Nanobody variants against ribosomal processing cysteine protease Prp

The target was ribosomal processing cysteine protease Prp from Eubacteriaceae: MITCNFQREDGMIKSLVVNGHSGYDDIGKDIVCAAVSTLTISAINGLLEYVKLEFYYKVNEDGFLEFRIPEIYDDKQFTKAKAILETLYLGLKSIEKEYESYVKVVG

Starting nanobody, numbered sequentially along the chain: QVQLVESGGGLVQPRGSLRLSCAASGFTSSILLESWYRQAPGKEREMVSTILVMTGHTNYSDSVKGRFTISRDNAKNTVYLHMNSLKPEDTAVYYCNAMTISGYPWGQGTQVTVSS

Folding the sequences together gives this model.
Amino acid sequence: MITCNFQREDGMIKSLVVNGHSGYDDIGKDIVCAAVSTLTISAINGLLEYVKLEFYYKVNEDGFLEFRIPEIYDDKQFTKAKAILETLYLGLKSIEKEYESYVKVVG
Amino acid sequence: QVQLVESGGGLVQPRGSLRLSCAASGFTSSILLESWYRQAPGKEREMVSTILVMTGHTNYSDSVKGRFTISRDNAKNTVYLHMNSLKPEDTAVYYCNAMTISGYPWGQGTQVTVSS
């Protein structure tokens, strides 16, 4: 099972960590892994290129992405980042709904 | 489908340099991010470096930061790992991996051996 762990502070998404269970690998899981990673990379690209935000991200040992957002003091940057991050959350929730046995969204 | 083929591994002396290549073929426009991993005997596979295809943004593990450089030739769909100041601890099989719209292909790996 893929677990997407969001951390929030005052309603604002501050981080996402995606953890995968090792040793289970079926055709459905590969498609779900790709969907989760595509949404996450799209959000990271938007934060880097559109918002011009500098932040920590990495690909972990399981090949999943994780990131953490710094404090954002500029109102326009904050609004743009929030929109991107909430869109990511909604996208992952939609995947969870369709693939309940394979994806869990927490936070 | 995307296929990945690594090349450029070999035997090198400590403090030497080596360049690895990872050539992608197939549905290469689906590639979002490419990574180098390595696995030493008896150890877990570990991330070495990543590159975001759209932006060129790169990340490195702490163990290679300042010594290794990842780059991508978009026209050739080829990712490189430039390894400098090599240490015996860098001895491993090096794997290329891609995150794509449709999956997570891996290459077969290329052996890098740093002699003592």

Nothing here was made or assayed; all structures and binding effects are predictions.

The variant M54H/N59F/M99W was predicted to weaken binding sharply. In the starting binder, M54 in CDR2 lay against target N45, N59 hydrogen-bonded to the backbone of target Y57, and M99 in CDR3 nestled among target I41, V59, F64 and L65. The variant could not be placed reliably. Tryptophan may have crowded that hydrophobic patch, though its effect was not isolated.

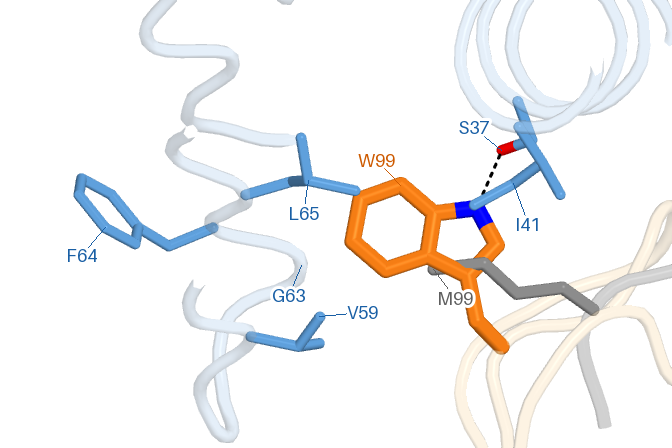
M99W near target I41, V59, F64 and L65, with the old side chain gray, the new one orange and target residues blue. Dashes in these pictures mark polar contacts in a single prediction; only those that persist from model to model count as bonds in the text.

L32G/T55V/Y104H was superior to the start by the score and became the current lead. In CDR1, glycine gave up the leucine's packing against target T38 and I41, only grazing the latter. Binder V55, shaped like threonine but lacking its hydroxyl, stayed against target N45 and E49. In CDR3, H104 lost the tyrosine's hydrogen bond to the target C33 backbone, kept one to target S37 and added packing against target F64. The smaller ring may have fitted better, but any of the mutations could have contributed.

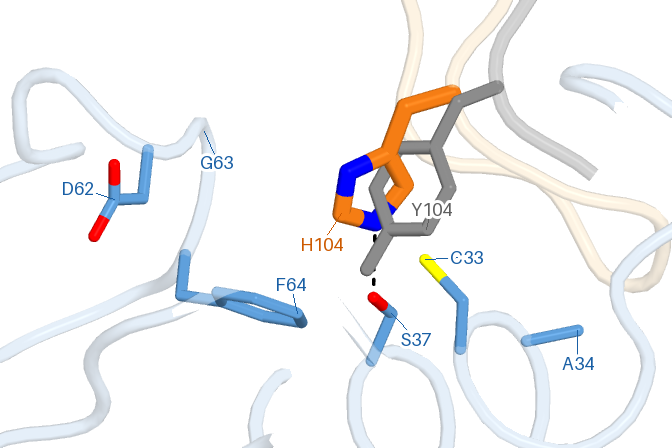
Y104H beside target C33, S37 and F64.

T50Y/H57F/G103D scored as far inferior to the current lead. Binder T50 had rested on target V59, H57 had packed against target L48 and Y57 and hydrogen-bonded to the latter, and G103 had skimmed target G28 and A34. No dependable complex emerged. A phenylalanine side chain cannot replace histidine's hydrogen bonding, and tyrosine may have been too large at position 50.

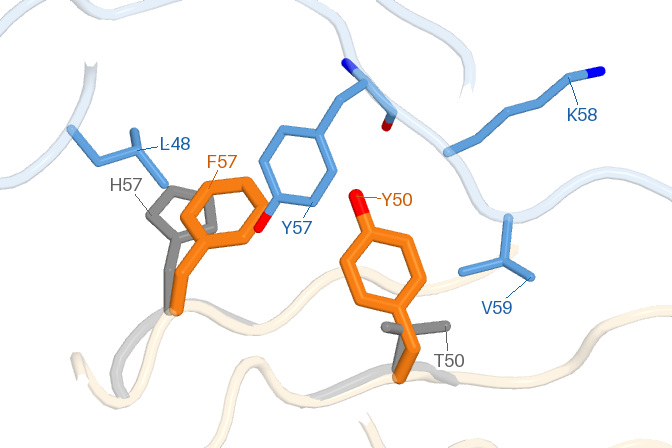
H57F and T50Y laid onto the earlier design's pose, near target L48, Y57 and V59.

N59F/S102H left predicted binding about the same and was not kept. Binder F59 exchanged the hydrogen bond to the target Y57 backbone for packing against target Y57 and K58, while binder L33 gained contact with target I41. Binder H102, like the serine, only brushed the target around G28 and A34. The added packing perhaps offset the lost bond.

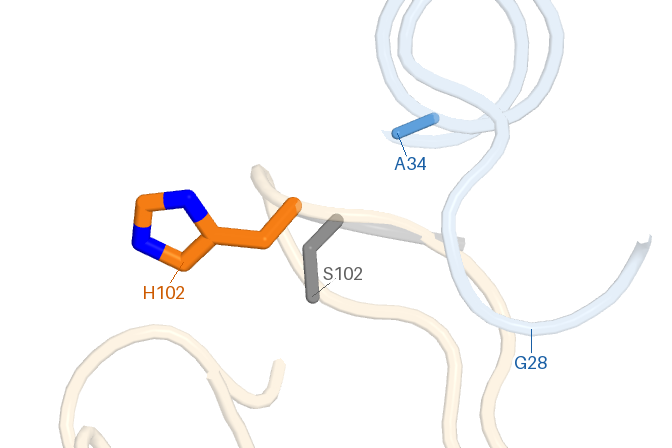
S102H near target G28 and A34.

T100S/I101R/G103P, all in CDR3, was predicted to weaken binding. Binder R101 formed a main-chain hydrogen bond with target A34, and P103 settled against target C33, G63 and F64. However, binder S100 lost a faint contact with target A34, V55 left target E49, and H104 lost its hydrogen bond to target S37. The new contacts apparently did not repay these losses.

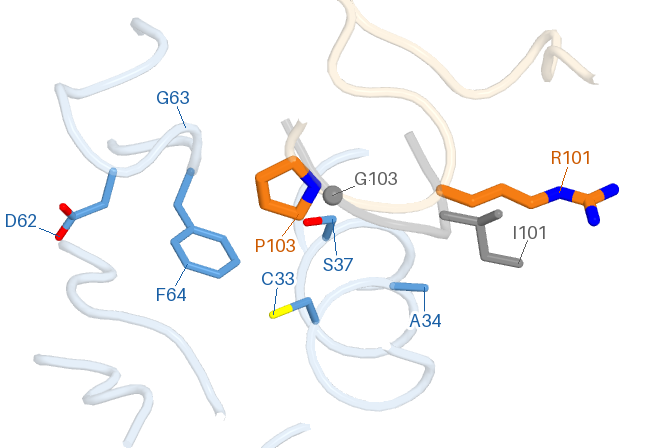
G103P and I101R near target C33, A34, G63 and F64, with the old binder laid onto the new pose.

With L33E/T100N/P105V, predicted binding weakened greatly. Binder residue 33 still lay against target V59, residue 100 still grazed target A34, and residue 105 again made no lasting contact. Elsewhere, binder M99 came away from target F64 and L65. Putting a carboxylate beside this nonpolar patch, where it would have to shed water, was a plausible cause.

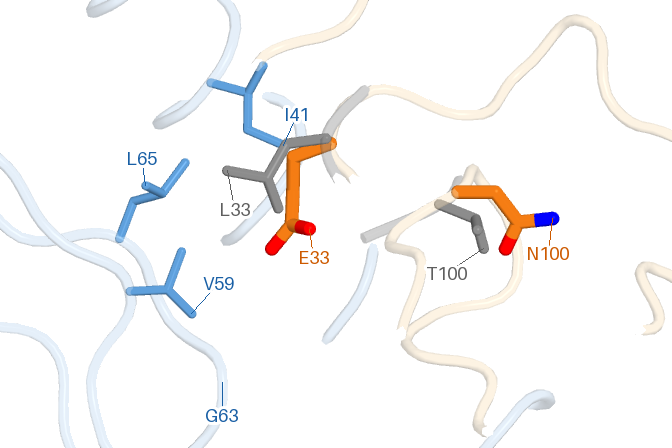
L33E and T100N, shown with target I41, V59 and L65.

N59P/I101P was level with the current lead by the score and was set aside. Binder P59 rested on target Y57 without the asparagine's hydrogen bond, and P101 sat more closely on target A34 than isoleucine had. Once more, the bond at position 59 seemed replaceable.

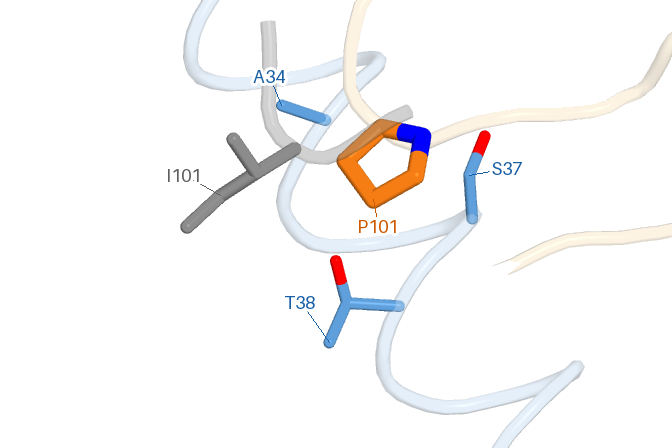
I101P beside target A34, S37 and T38.

L52H/V55W/S102N was far inferior by the score. Binder L52 had leaned on target Y57, V55 had met target N45 and E49, and S102 had been peripheral. The model found no convincing arrangement for the variant. A polar ring replacing leucine, or a bulky indole against the target helix, could have been responsible.

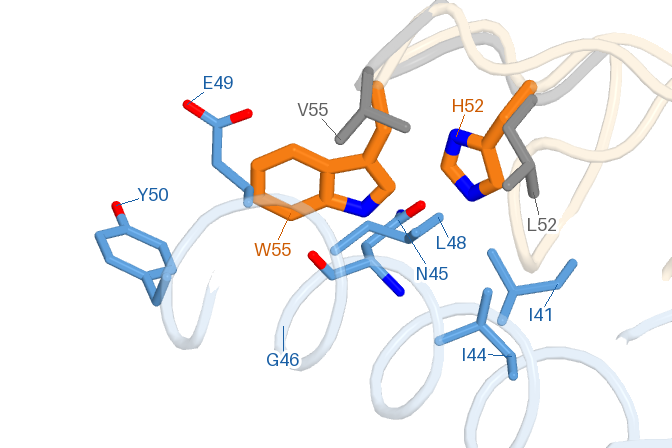
V55W and L52H laid onto the earlier design's pose, near target I44, N45, L48 and E49.

L52Q/N59V/H104I was predicted to weaken binding severely, and its position on the target was uncertain. It replaced binder L52 and N59, both partners of target Y57, along with the histidine that hydrogen-bonded to target S37. Disturbing two parts of the interface together may have been too costly.

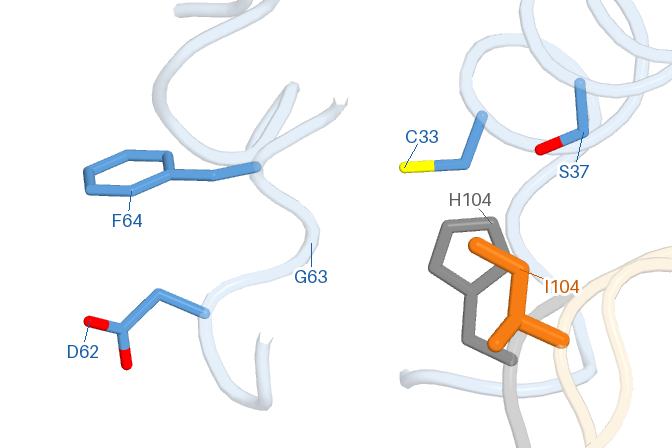
H104I with target C33, S37 and F64.

L52R/S102P/P105R also scored as far inferior, with no trustworthy placement. Of the binder residues replaced, only L52 had made substantial contact, with target Y57. A charge at that hydrophobic contact was one suspect, although proline could also have distorted CDR3.

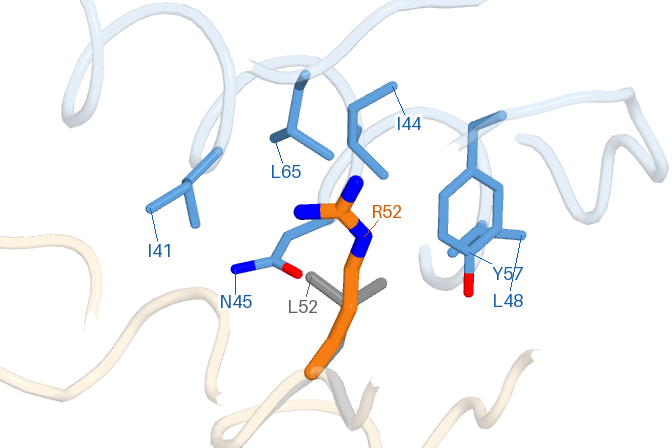
L52R laid onto the earlier design's pose, among target I41, I44, L48 and Y57.

For M54G/M99R/H104Y, the prediction was much weaker binding, and the new contacts could not be established. Glycine removed the binder side chain lying on target N45, and arginine brought a charge to the position facing target I41, V59, F64 and L65. These seemed likelier causes than Y104, which the starting binder had accommodated.

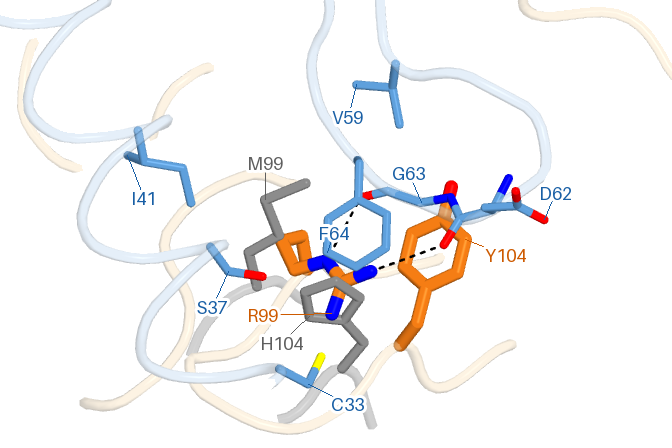
M99R and H104Y with target C33, S37, I41, V59 and F64.

T50K/S102Y was far inferior to the current lead by the score and gave no reliable complex. Binder T50 had touched target V59, a nonpolar partner poorly suited to a long, charged lysine. Tyrosine might also have crowded the target loop around G28, although histidine had been tolerated at binder position 102.

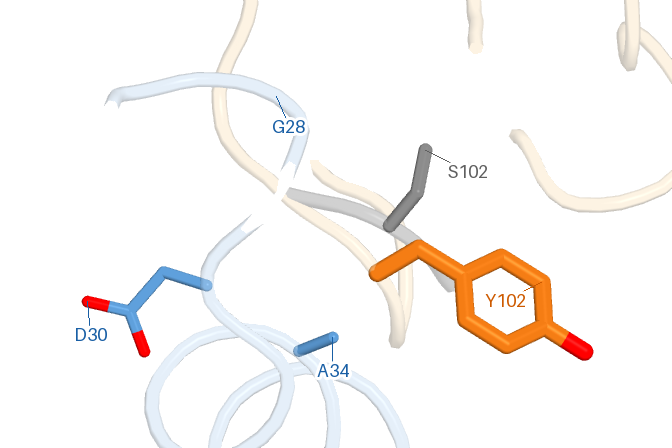
S102Y laid onto the earlier design's pose, near target G28, D30 and A34.

V55T/H57S/H104Y was predicted to weaken binding greatly, leaving the binding geometry unresolved. Binder T55 and Y104 were returns to starting residues, so suspicion fell mainly on H57S. Serine was probably too short to reproduce the histidine's packing against target L48 and Y57 or its hydrogen bond.

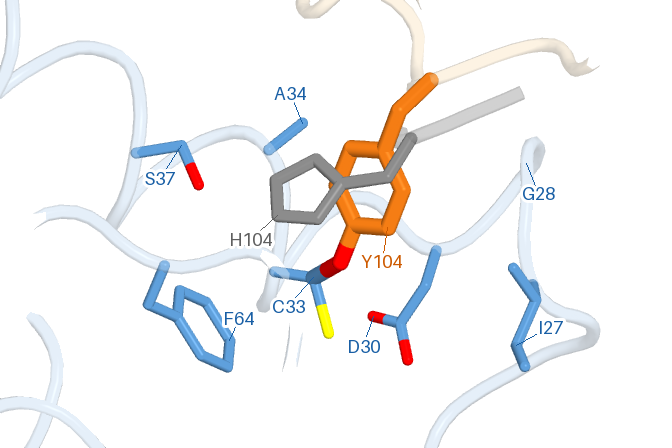
H104Y near target G28, C33, S37 and F64.

By the score, S35K/L52G/I101H was far inferior, and it could not be positioned with confidence. Glycine removed the binder leucine's contact with target Y57. Larger side chains also arrived where binder S35 had skimmed target V59 and binder I101 had skimmed target A34 and T38. Lost packing and crowding were both possible explanations.

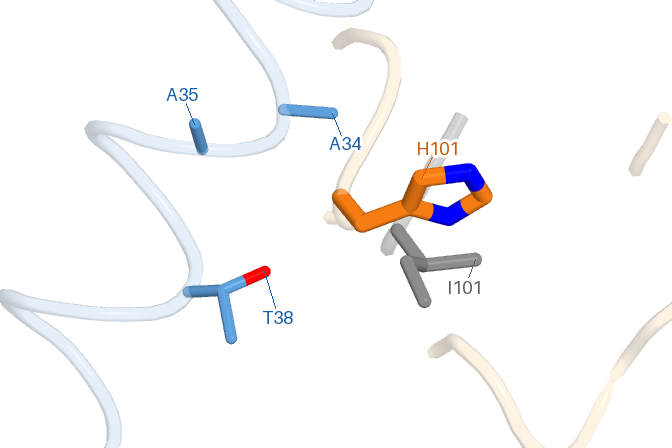
I101H laid onto the earlier design's pose, beside target A34, A35 and T38.

M99S/I101V was predicted to strengthen binding and became the current lead, retaining L32G/T55V/Y104H. Binder S99 surrendered the methionine's hydrophobic packing and only grazed target S37 and I41, while V101 kept light contact with target A34 and T38. Meanwhile, binder L33 reached target I41, and H104 gained a backbone-to-backbone hydrogen bond with target G28. The smaller side chains may together have let CDR3 settle differently.

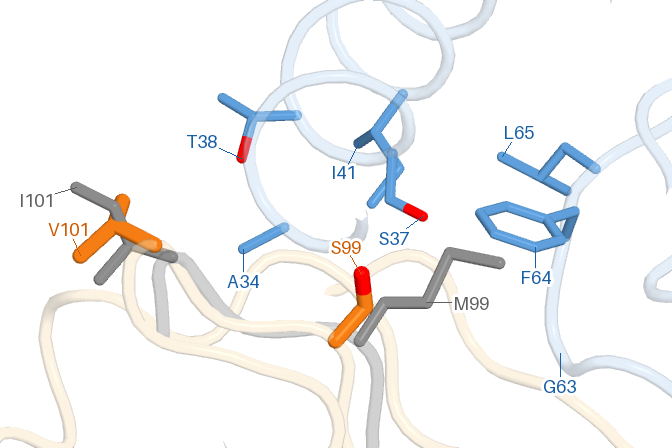
M99S and I101V near target A34, S37, T38 and I41.

G32E/L33F/S102R scored as far inferior to this new lead. Binder E32 hydrogen-bonded to target T38 and packed against it and target I41, which binder L52 now also reached. Binder F33 kept the leucine's contacts with target I41, V59 and L65, and R102 stayed peripheral. However, binder V55 left target E49, and H104 lost its backbone bond to target G28. The added bulk may have shifted the binder, though the contacts alone did not explain so large a drop.

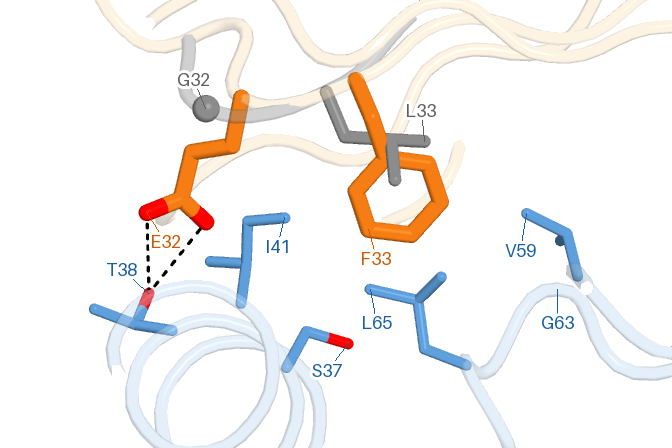
L33F and G32E beside target T38, I41, V59 and L65.

M54V/S99M/H104S was superior to the current lead by the score and was kept. The restored binder M99 packed against target I41, V59 and L65, while L33 withdrew from target I41. Binder S104 lost the histidine's contacts with target C33, S37 and F64 but preserved the backbone bond to target G28. Binder V54, like the methionine before it, only brushed target N45. Combining methionine packing with that backbone bond may have provided the gain.

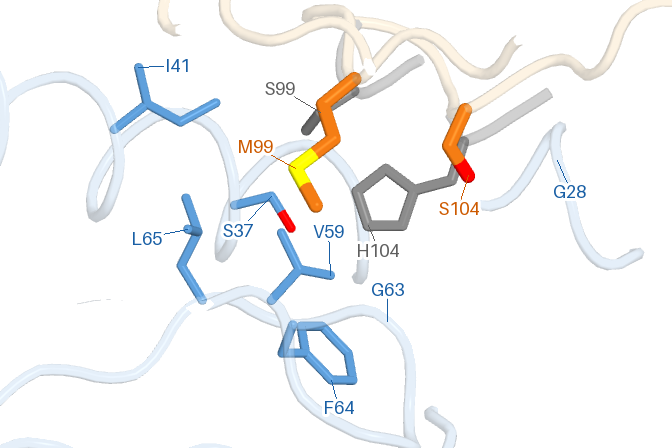
H104S and S99M with target G28, S37, I41, V59 and L65.

This variant was the best overall, carrying L32G/M54V/T55V/I101V/Y104S relative to the start. It was far superior to the starting nanobody by the score, and its interface was predicted with confidence.

Final sequence: QVQLVESGGGLVQPRGSLRLSCAASGFTSSIGLESWYRQAPGKEREMVSTILVVVGHTNYSDSVKGRFTISRDNAKNTVYLHMNSLKPEDTAVYYCNAMTVSGSPWGQGTQVTVSS

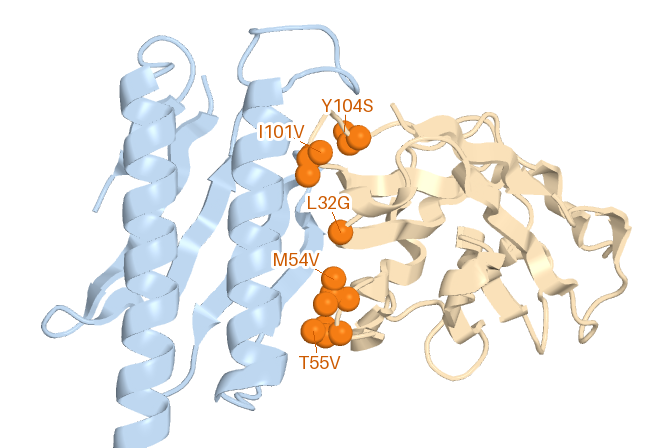
The whole final complex, with the target pale blue, the binder pale orange and side chains that differ from the start as orange spheres.

The predictions favored a binder that covered target I41, V59 and L65 with medium-sized nonpolar side chains, here L33 and M99. Serine was workable at binder position 99, but every variant with a charged or aromatic residue at either position fared much worse. Around target Y57, they favored binder L52 for hydrophobic packing and H57 for a ring that could hydrogen-bond while also touching target L48. Binder N59 added a bond to the target backbone, though phenylalanine and proline could each stand in for it.

Elsewhere, the predictions favored compact binder residues: V55 against target N45, G32, V54, V101, and S104 with its backbone bonded to target G28. They argued against replacing binder L52 or H57, putting a large side chain at position 50, or adding bulk merely to gain contacts. Because every mutation came with others, these preferences remain inferences from combinations.